Student: A lysine in a glycine-rich nucleotide-binding motif stands out at this site on UDP-N-acetylmuramoyl-tripeptide--D-alanyl-D-alanine ligase from Bacteroidota. What does the surface around it want from an 88-residue minibinder?

The target is: MQKLYSIFRKHPAISTDSRNISQGSIFFSLKGPSFNGNEFAESALEKGAAFAVIDQEEFKKDERFILVGDCLKTLQHLALHHRRTLKIPVLAITGSNGKTTTKELVKSVLAEKFRTLATKGNLNNHIGVPLTILSIGDDTEFAVIEMGANH

The starting binder is: DEIEREYKRLVKLAKKRIREWLKEQGLGDSDIELYNDYLNIVSTIIRHILELNASEDKEKFKNTALVFTASKGGSVKPKLIPAESFFN

Modelled complex:
Amino acid sequence: MQKLYSIFRKHPAISTDSRNISQGSIFFSLKGPSFNGNEFAESALEKGAAFAVIDQEEFKKDERFILVGDCLKTLQHLALHHRRTLKIPVLAITGSNGKTTTKELVKSVLAEKFRTLATKGNLNNHIGVPLTILSIGDDTEFAVIEMGANH
Amino acid sequence: DEIEREYKRLVKLAKKRIREWLKEQGLGDSDIELYNDYLNIVSTIIRHILELNASEDKEKFKNTALVFTASKGGSVKPKLIPAESFFN
């Protein structure tokens, strides 16, 4: 984790979709029911990612590929490590009633006093929460996280 | 003092933003109950954030998150949770 976190500090953009690669980002090979992100790791590097995190050894071709046991768990552990280095408050909003509206209202009001980062859209699941945390930069004073019910 | 002054300023802004949001939803100012519910939630969160920012005890938030559970009727219950709970 410390080696991966040092790479993240130099390359703080995360990409999870090979069709939309941020230049110099770290690509994470996530998997779903109908896709295997490992198959796109080389393409992500060709499109400008600096590193590709993979969890299937057959896709490793050189030192730009970082082999891990599980890409999703690694993404979540990277986000937790990042949270532990941050000294800013991380606020979470949950509940049965108006989570996204509450988050947007709180964000719009607090941004008048603080440099505030909030969950984009409804990225409130097991992938979206770690991505939001990893987007917290050195100039952020407060982070507001929307949390979904299914995690 | 400064916290109370900032609270009043941000609550005034919150009232404006809630009214604007209600109008965007086609509800306008006629839904006084929904307006009051959001105002209670948002103003409570604003106060906790301002008190947190002024606190010298910021170390208790280092491996935690402050969770606000918003309920109908405008109640908000803050709770500290471990940061790893985000990723369960």

Tutor: The binder lays two helices against a target helix, pairs a strand with a target strand, and anchors a short C-terminal helix in a hydrophobic patch. These structures, like every gain, loss or tie, are computed estimates rather than measurements. Each mutant is compared with the incumbent, the best design so far, and only one that beats it is carried forward.

Student: Binder Phe68 rests against target Leu91 and makes backbone hydrogen bonds with Ala92 and Thr94. What does F68Y do?

Tutor: It is predicted to be harmless, with no gain. Tyrosine keeps the same contacts, probably because the ring remains and strand pairing has no use for the added hydroxyl.

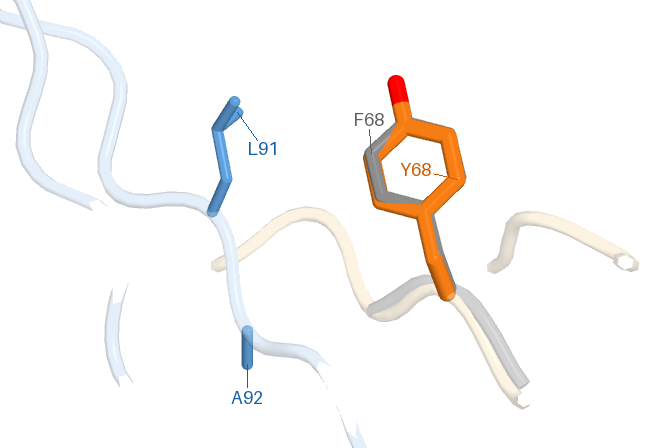
F68Y beside target Leu91 and Ala92, with the old side chain gray, the new one orange and target residues blue. Here and below, any dashes link polar atoms that lie close in one sampled model; the text follows the consensus of the predictions, so the two can differ.

Student: On that strand, binder Leu66 pairs with target Val90 and Ala92. What about L66K?

Tutor: The mutant comes out level in the prediction. Lysine makes the same backbone hydrogen bonds, which suggests that the main chain matters more here than the side chain.

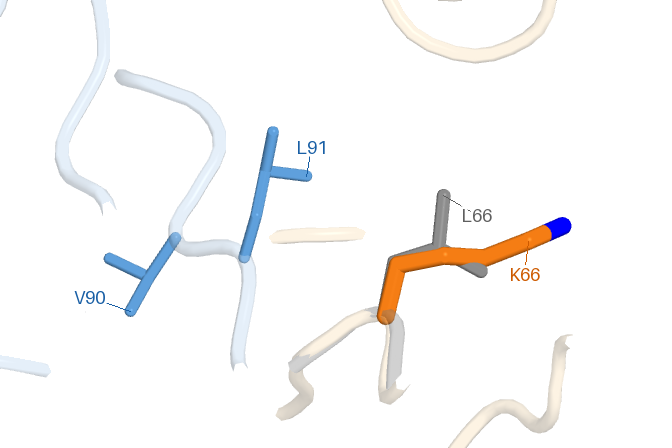
L66K near target Val90 and Leu91.

Student: And T64D? Binder Thr64, also on the strand, hydrogen-bonds through its backbone to target Arg83.

Tutor: It is computed to be neutral. Aspartate preserves that bond, and its negative charge finds no salt bridge on the target.

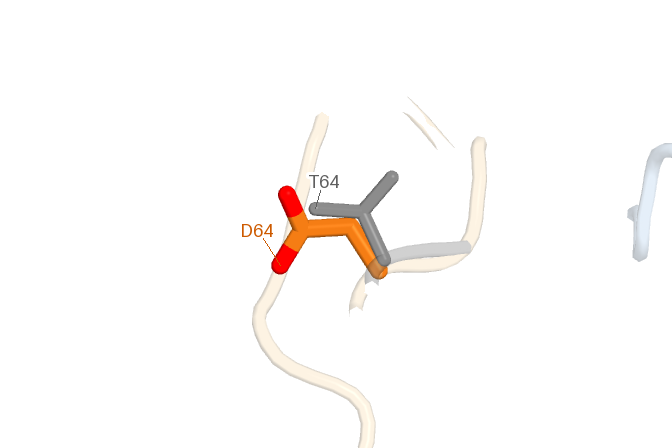
T64D, with no target residue near enough to be drawn.

Student: Binder Asn88, at the end of the chain, only grazes target His151. How does N88S fare?

Tutor: It is expected to make little difference. Serine brushes the histidine just as lightly, so this position seems to contribute little.

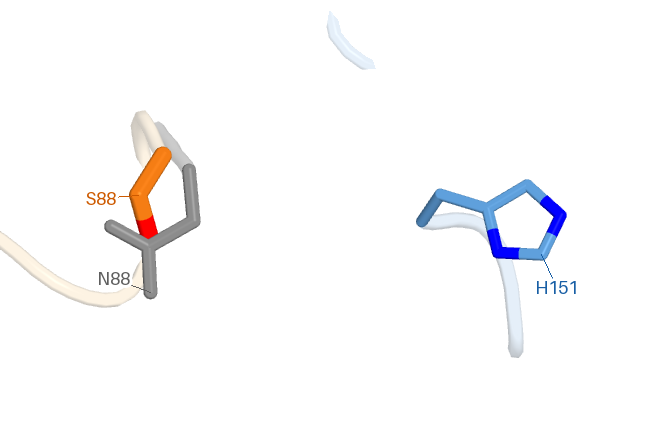
N88S next to target His151.

Student: In the binder's first helix, Leu13 touches target Val109 and Glu112. What happens with L13I?

Tutor: The prediction is a tie. Isoleucine keeps Glu112 but loses Val109, while binder Arg17 gains a hydrogen bond to target Ser108. These small shifts may offset one another.

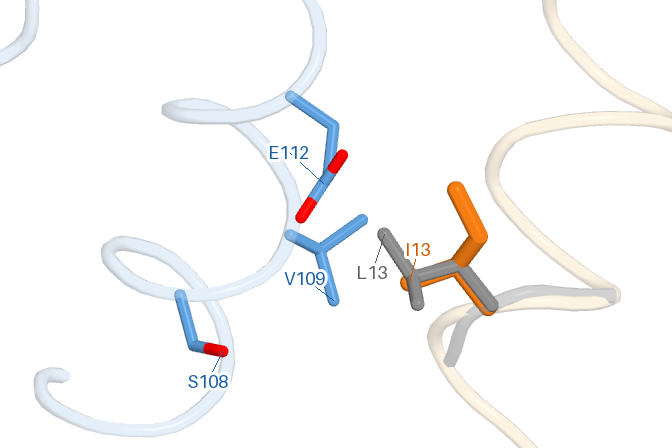
L13I with target Ser108, Val109 and Glu112.

Student: Binder Phe86, in the C-terminal helix, sits among target Val90, Ala92, Val129, Ile133 and Met147. What of F86R?

Tutor: That mutation is predicted to impair binding. Arginine retains only Met147, and neighboring binder Phe87 loses target Gln76. The likely trouble is that a hydrophobic pocket offers nothing to compensate for burying a charge.

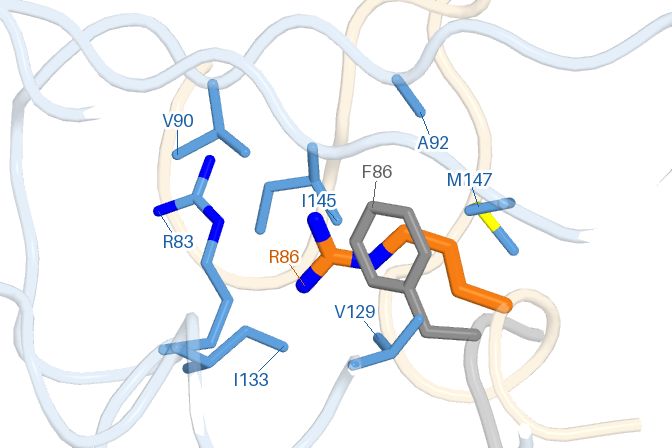
F86R among target Val90, Ala92, Val129, Ile133 and Met147.

Student: In the third helix, binder Phe61 makes a backbone hydrogen bond to target Arg83. How does F61R compare?

Tutor: It comes out ahead in the prediction and becomes the incumbent. Arginine keeps that bond and adds one to the backbone of target Lys87. A long hydrogen-bond donor plausibly suits this target loop better than an aromatic ring, though contacts also shift elsewhere.

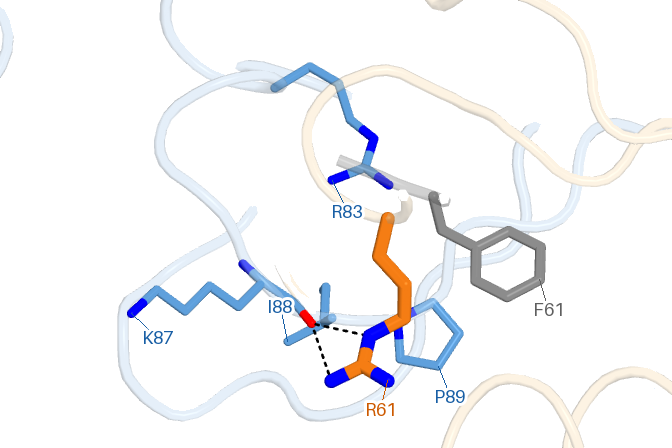
F61R beside target Arg83, Lys87, Ile88 and Pro89.

Student: Binder Ile18, in the first helix, leans on target Leu105. What does I18R do?

Tutor: It is expected to hurt. Arginine finds no stable partner, and binder Tyr38 also loses Leu105, although Trp21 picks it up. A long charged side chain probably disturbs the nonpolar packing between the helices.

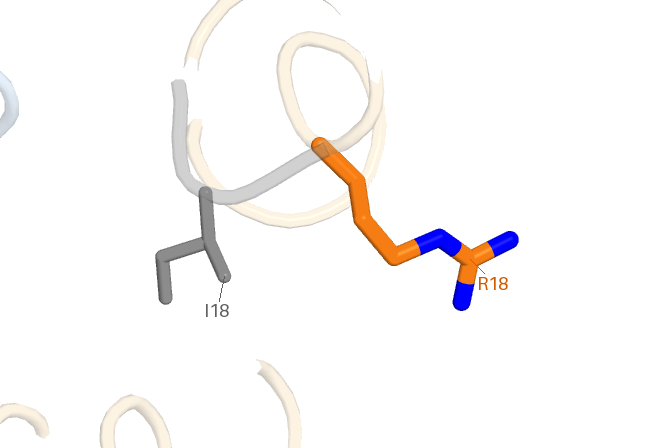
I18R, with the old binder overlaid on the new pose and no target residue close enough to show.

Student: Binder Glu84, in the C-terminal helix, touches target Leu80 and forms a salt bridge with target Arg84. What about E84R?

Tutor: The change is computed to be unfavorable. The Leu80 contact survives, but a positive charge now sits near the target's arginine. Trading attraction for repulsion is the likely cost.

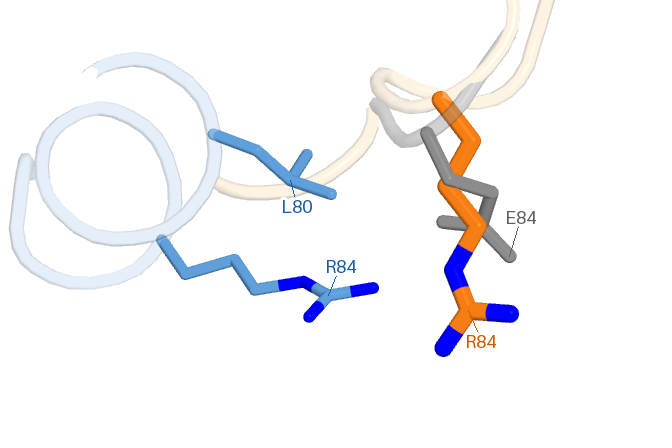
Binder mutation E84R with target Leu80 and Arg84.

Student: How about K62D with F87N? Binder Lys62, in the third helix, contacts target Arg84, Thr85 and Lys87. Binder Phe87, in the C-terminal helix, nestles among target Gln76, Ala79, Leu80, Val129, Pro130 and Ile133.

Tutor: The pair comes out behind in the prediction. Asparagine keeps only Gln76. Aspartate touches target Lys87 and makes a backbone bond to Arg83, while binder Arg61 loses its bond to Lys87. Removing the ring from its hydrophobic pocket is a plausible cause, but the two effects cannot be separated.

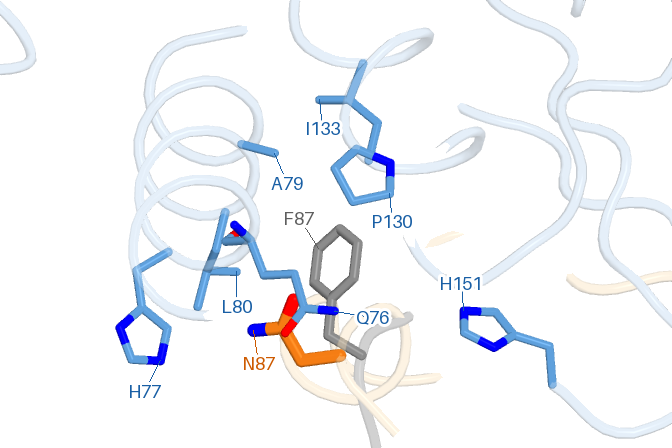
F87N among target Gln76, Ala79, Leu80, Pro130 and Ile133.

Student: And L50Q with K62Q? Binder Leu50, in the second helix, lies against target Lys113 and Phe114, and Lys62 again starts against target Arg84, Thr85 and Lys87.

Tutor: This mutant is predicted to be very harmful. Binder Gln50 has no lasting target contact, Gln62 behaves much as the aspartate does, and binder Leu10, Arg17 and Ile45 each lose an interaction. Losing the leucine may loosen both helices, though neither mutation is tested alone.

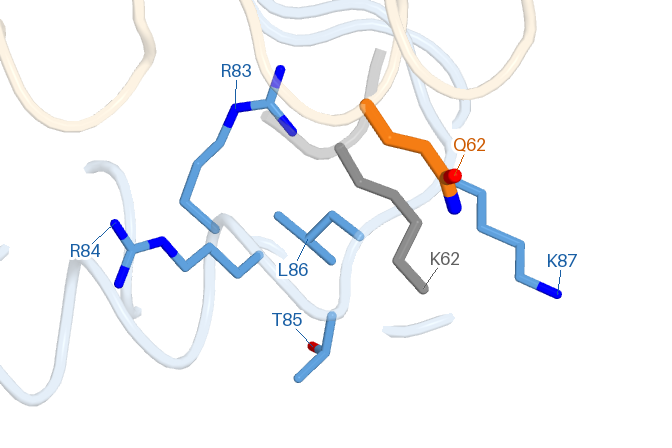
K62Q beside target Arg83, Arg84, Thr85 and Lys87.

Student: Binder Arg61 bonds to target Arg83 and to the backbone of Lys87. What does R61K change?

Tutor: It is computed to be about as favorable, so arginine stays. Lysine keeps the Arg83 bond and rests against Lys87 without hydrogen-bonding to it. That particular bond therefore seems dispensable, and a long, positive side chain may be what counts.

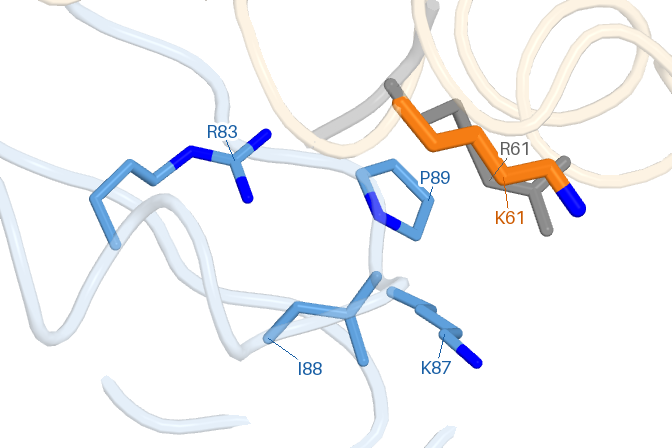
R61K with target Arg83, Lys87, Ile88 and Pro89.

Student: In the second helix, binder Ile49 meets target Leu110 and Phe142. What about I49V?

Tutor: It is expected neither to help nor to hurt. Valine reaches both residues, so isoleucine's extra carbon appears unnecessary.

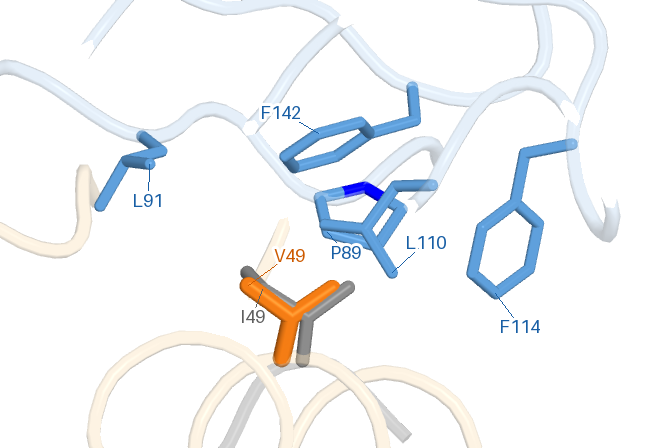
I49V near target Leu91, Leu110, Phe114 and Phe142.

Student: Binder Arg17, in the first helix, hydrogen-bonds to target Ser108 and touches Val109. How does R17A fare?

Tutor: The mutation is predicted to be harmless, without displacing the incumbent. Alanine only skims target Leu105, Ser108 and Val109. Arginine's polar partners vary between mutants, which suggests that none is worth much.

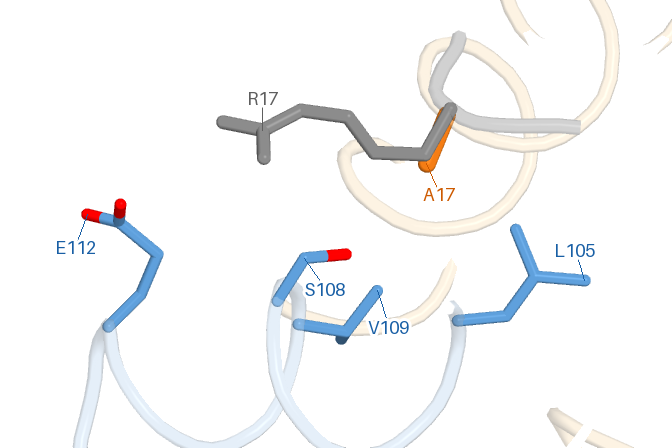
R17A with target Leu105, Ser108, Val109 and Glu112.

Student: What about A70L with F86L? On the strand, binder Ala70 pairs with target Thr94 and Ser96 and touches Lys99, the motif's lysine. Binder Phe86 now contacts target Ala92, Ile133 and Met147, with a backbone bond to His151.

Tutor: Together they are predicted to improve binding, and both join F61R in the incumbent. Binder Leu70 keeps alanine's contacts, reaches target Ile93 and adds a backbone bond to Ser96. Binder Leu86 holds only Met147. Better packing at the strand's end may outweigh a less well filled pocket, but neither mutation can take the credit alone.

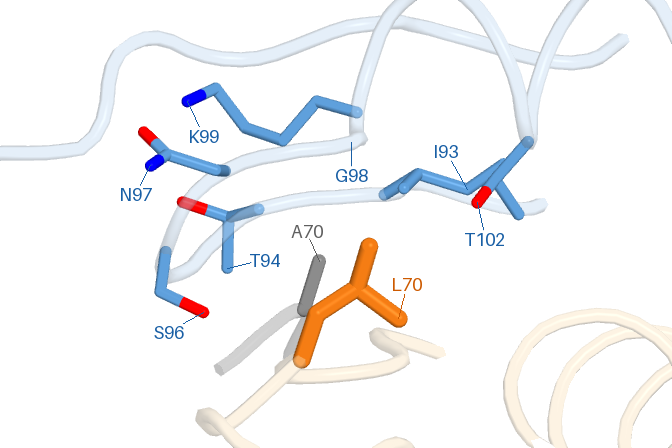
A70L among target Ile93, Thr94, Ser96 and Lys99.

Student: Binder Leu13 still lies against target Val109 and Glu112. What does L13V do?

Tutor: It comes out even in the prediction. Valine keeps both contacts. Taken with the isoleucine result, this suggests that the position tolerates several aliphatic shapes.

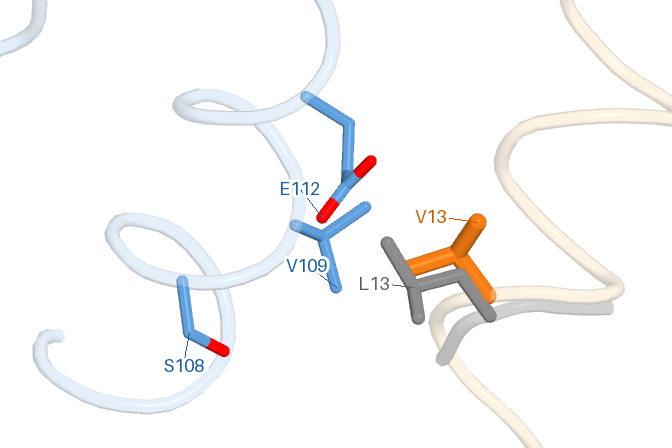
L13V beside target Ser108, Val109 and Glu112.

Student: And N53S, where binder Asn53 in the second helix touches target Phe114?

Tutor: No real change is predicted. Serine touches the same ring, so the amide seems to add nothing essential.

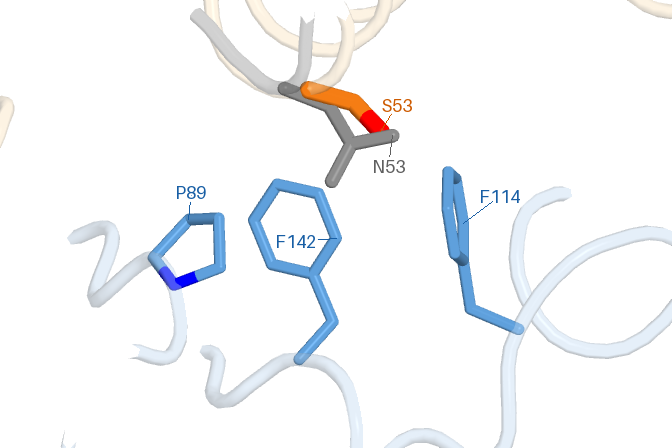
N53S near target Pro89, Phe114 and Phe142.

Student: In this incumbent, binder Ile49 contacts target Leu91, Leu110 and Phe142. How does I49A compare?

Tutor: It is expected to help, and it is kept. Alanine still meets those residues, binder Ile45 gains target Ile93, and binder Leu50 trades target Lys113 for Phe114. A much smaller side chain may let the helix settle more comfortably. Valine may trim too little to do so, although its tie is against a different incumbent.

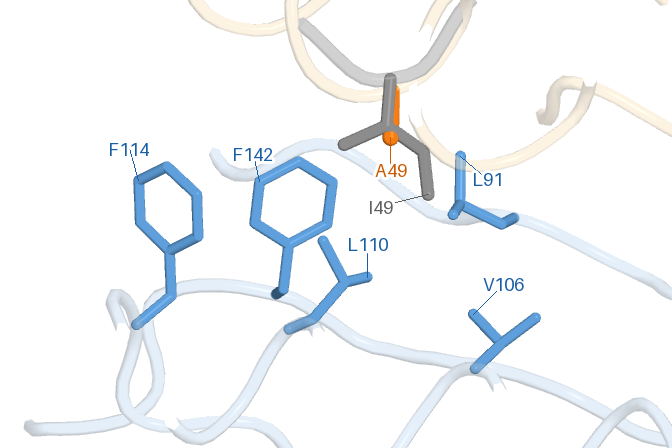
I49A among target Leu91, Val106, Leu110, Phe114 and Phe142.

Student: Which design is best overall?

Tutor: The one carrying I49A, F61R, A70L and F86L, which comes out far ahead of the start in the prediction.

Its sequence is: DEIEREYKRLVKLAKKRIREWLKEQGLGDSDIELYNDYLNIVSTIIRHALELNASEDKEKRKNTALVFTLSKGGSVKPKLIPAESLFN

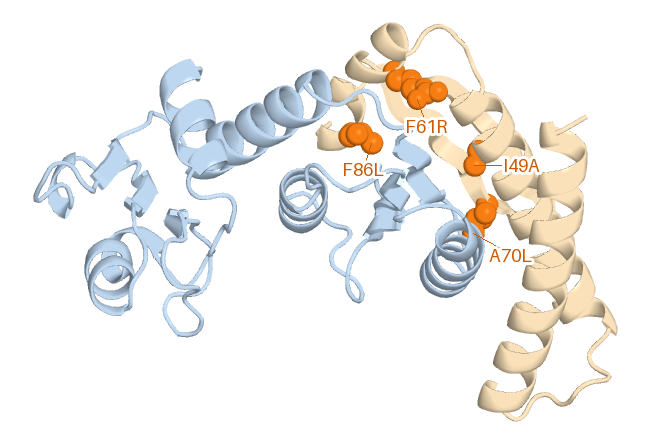
The whole final complex, with the target pale blue, the binder pale orange and side chains that differ from the start as orange spheres.

Student: So what does this target want from a binder?

Tutor: The predictions favor a strand paired along target Val90 to Ser96. Binder positions 64, 66 and 68 keep their backbone bonds through the substitutions tried. Leucine at 70, beside target Ile93 and Lys99, is favored at least in company with leucine at 86.

Along the binder's first two helices, they favor hydrophobic side chains at 18 and probably 50, with a small alanine at 49, while 13, 17 and 53 are more forgiving. Binder position 61 does well with arginine or lysine beside the target's Lys87 loop. In the C-terminal helix, they favor glutamate at 84 opposite the target's arginine, a nonpolar residue at 86 and probably the phenylalanine at 87.

They argue against arginine in the hydrophobic contacts at binder positions 18 and 86, and against a positive charge facing target Arg84. Polar replacements at binder positions 50 and 87 also look risky, though each is seen only alongside the loss of binder Lys62.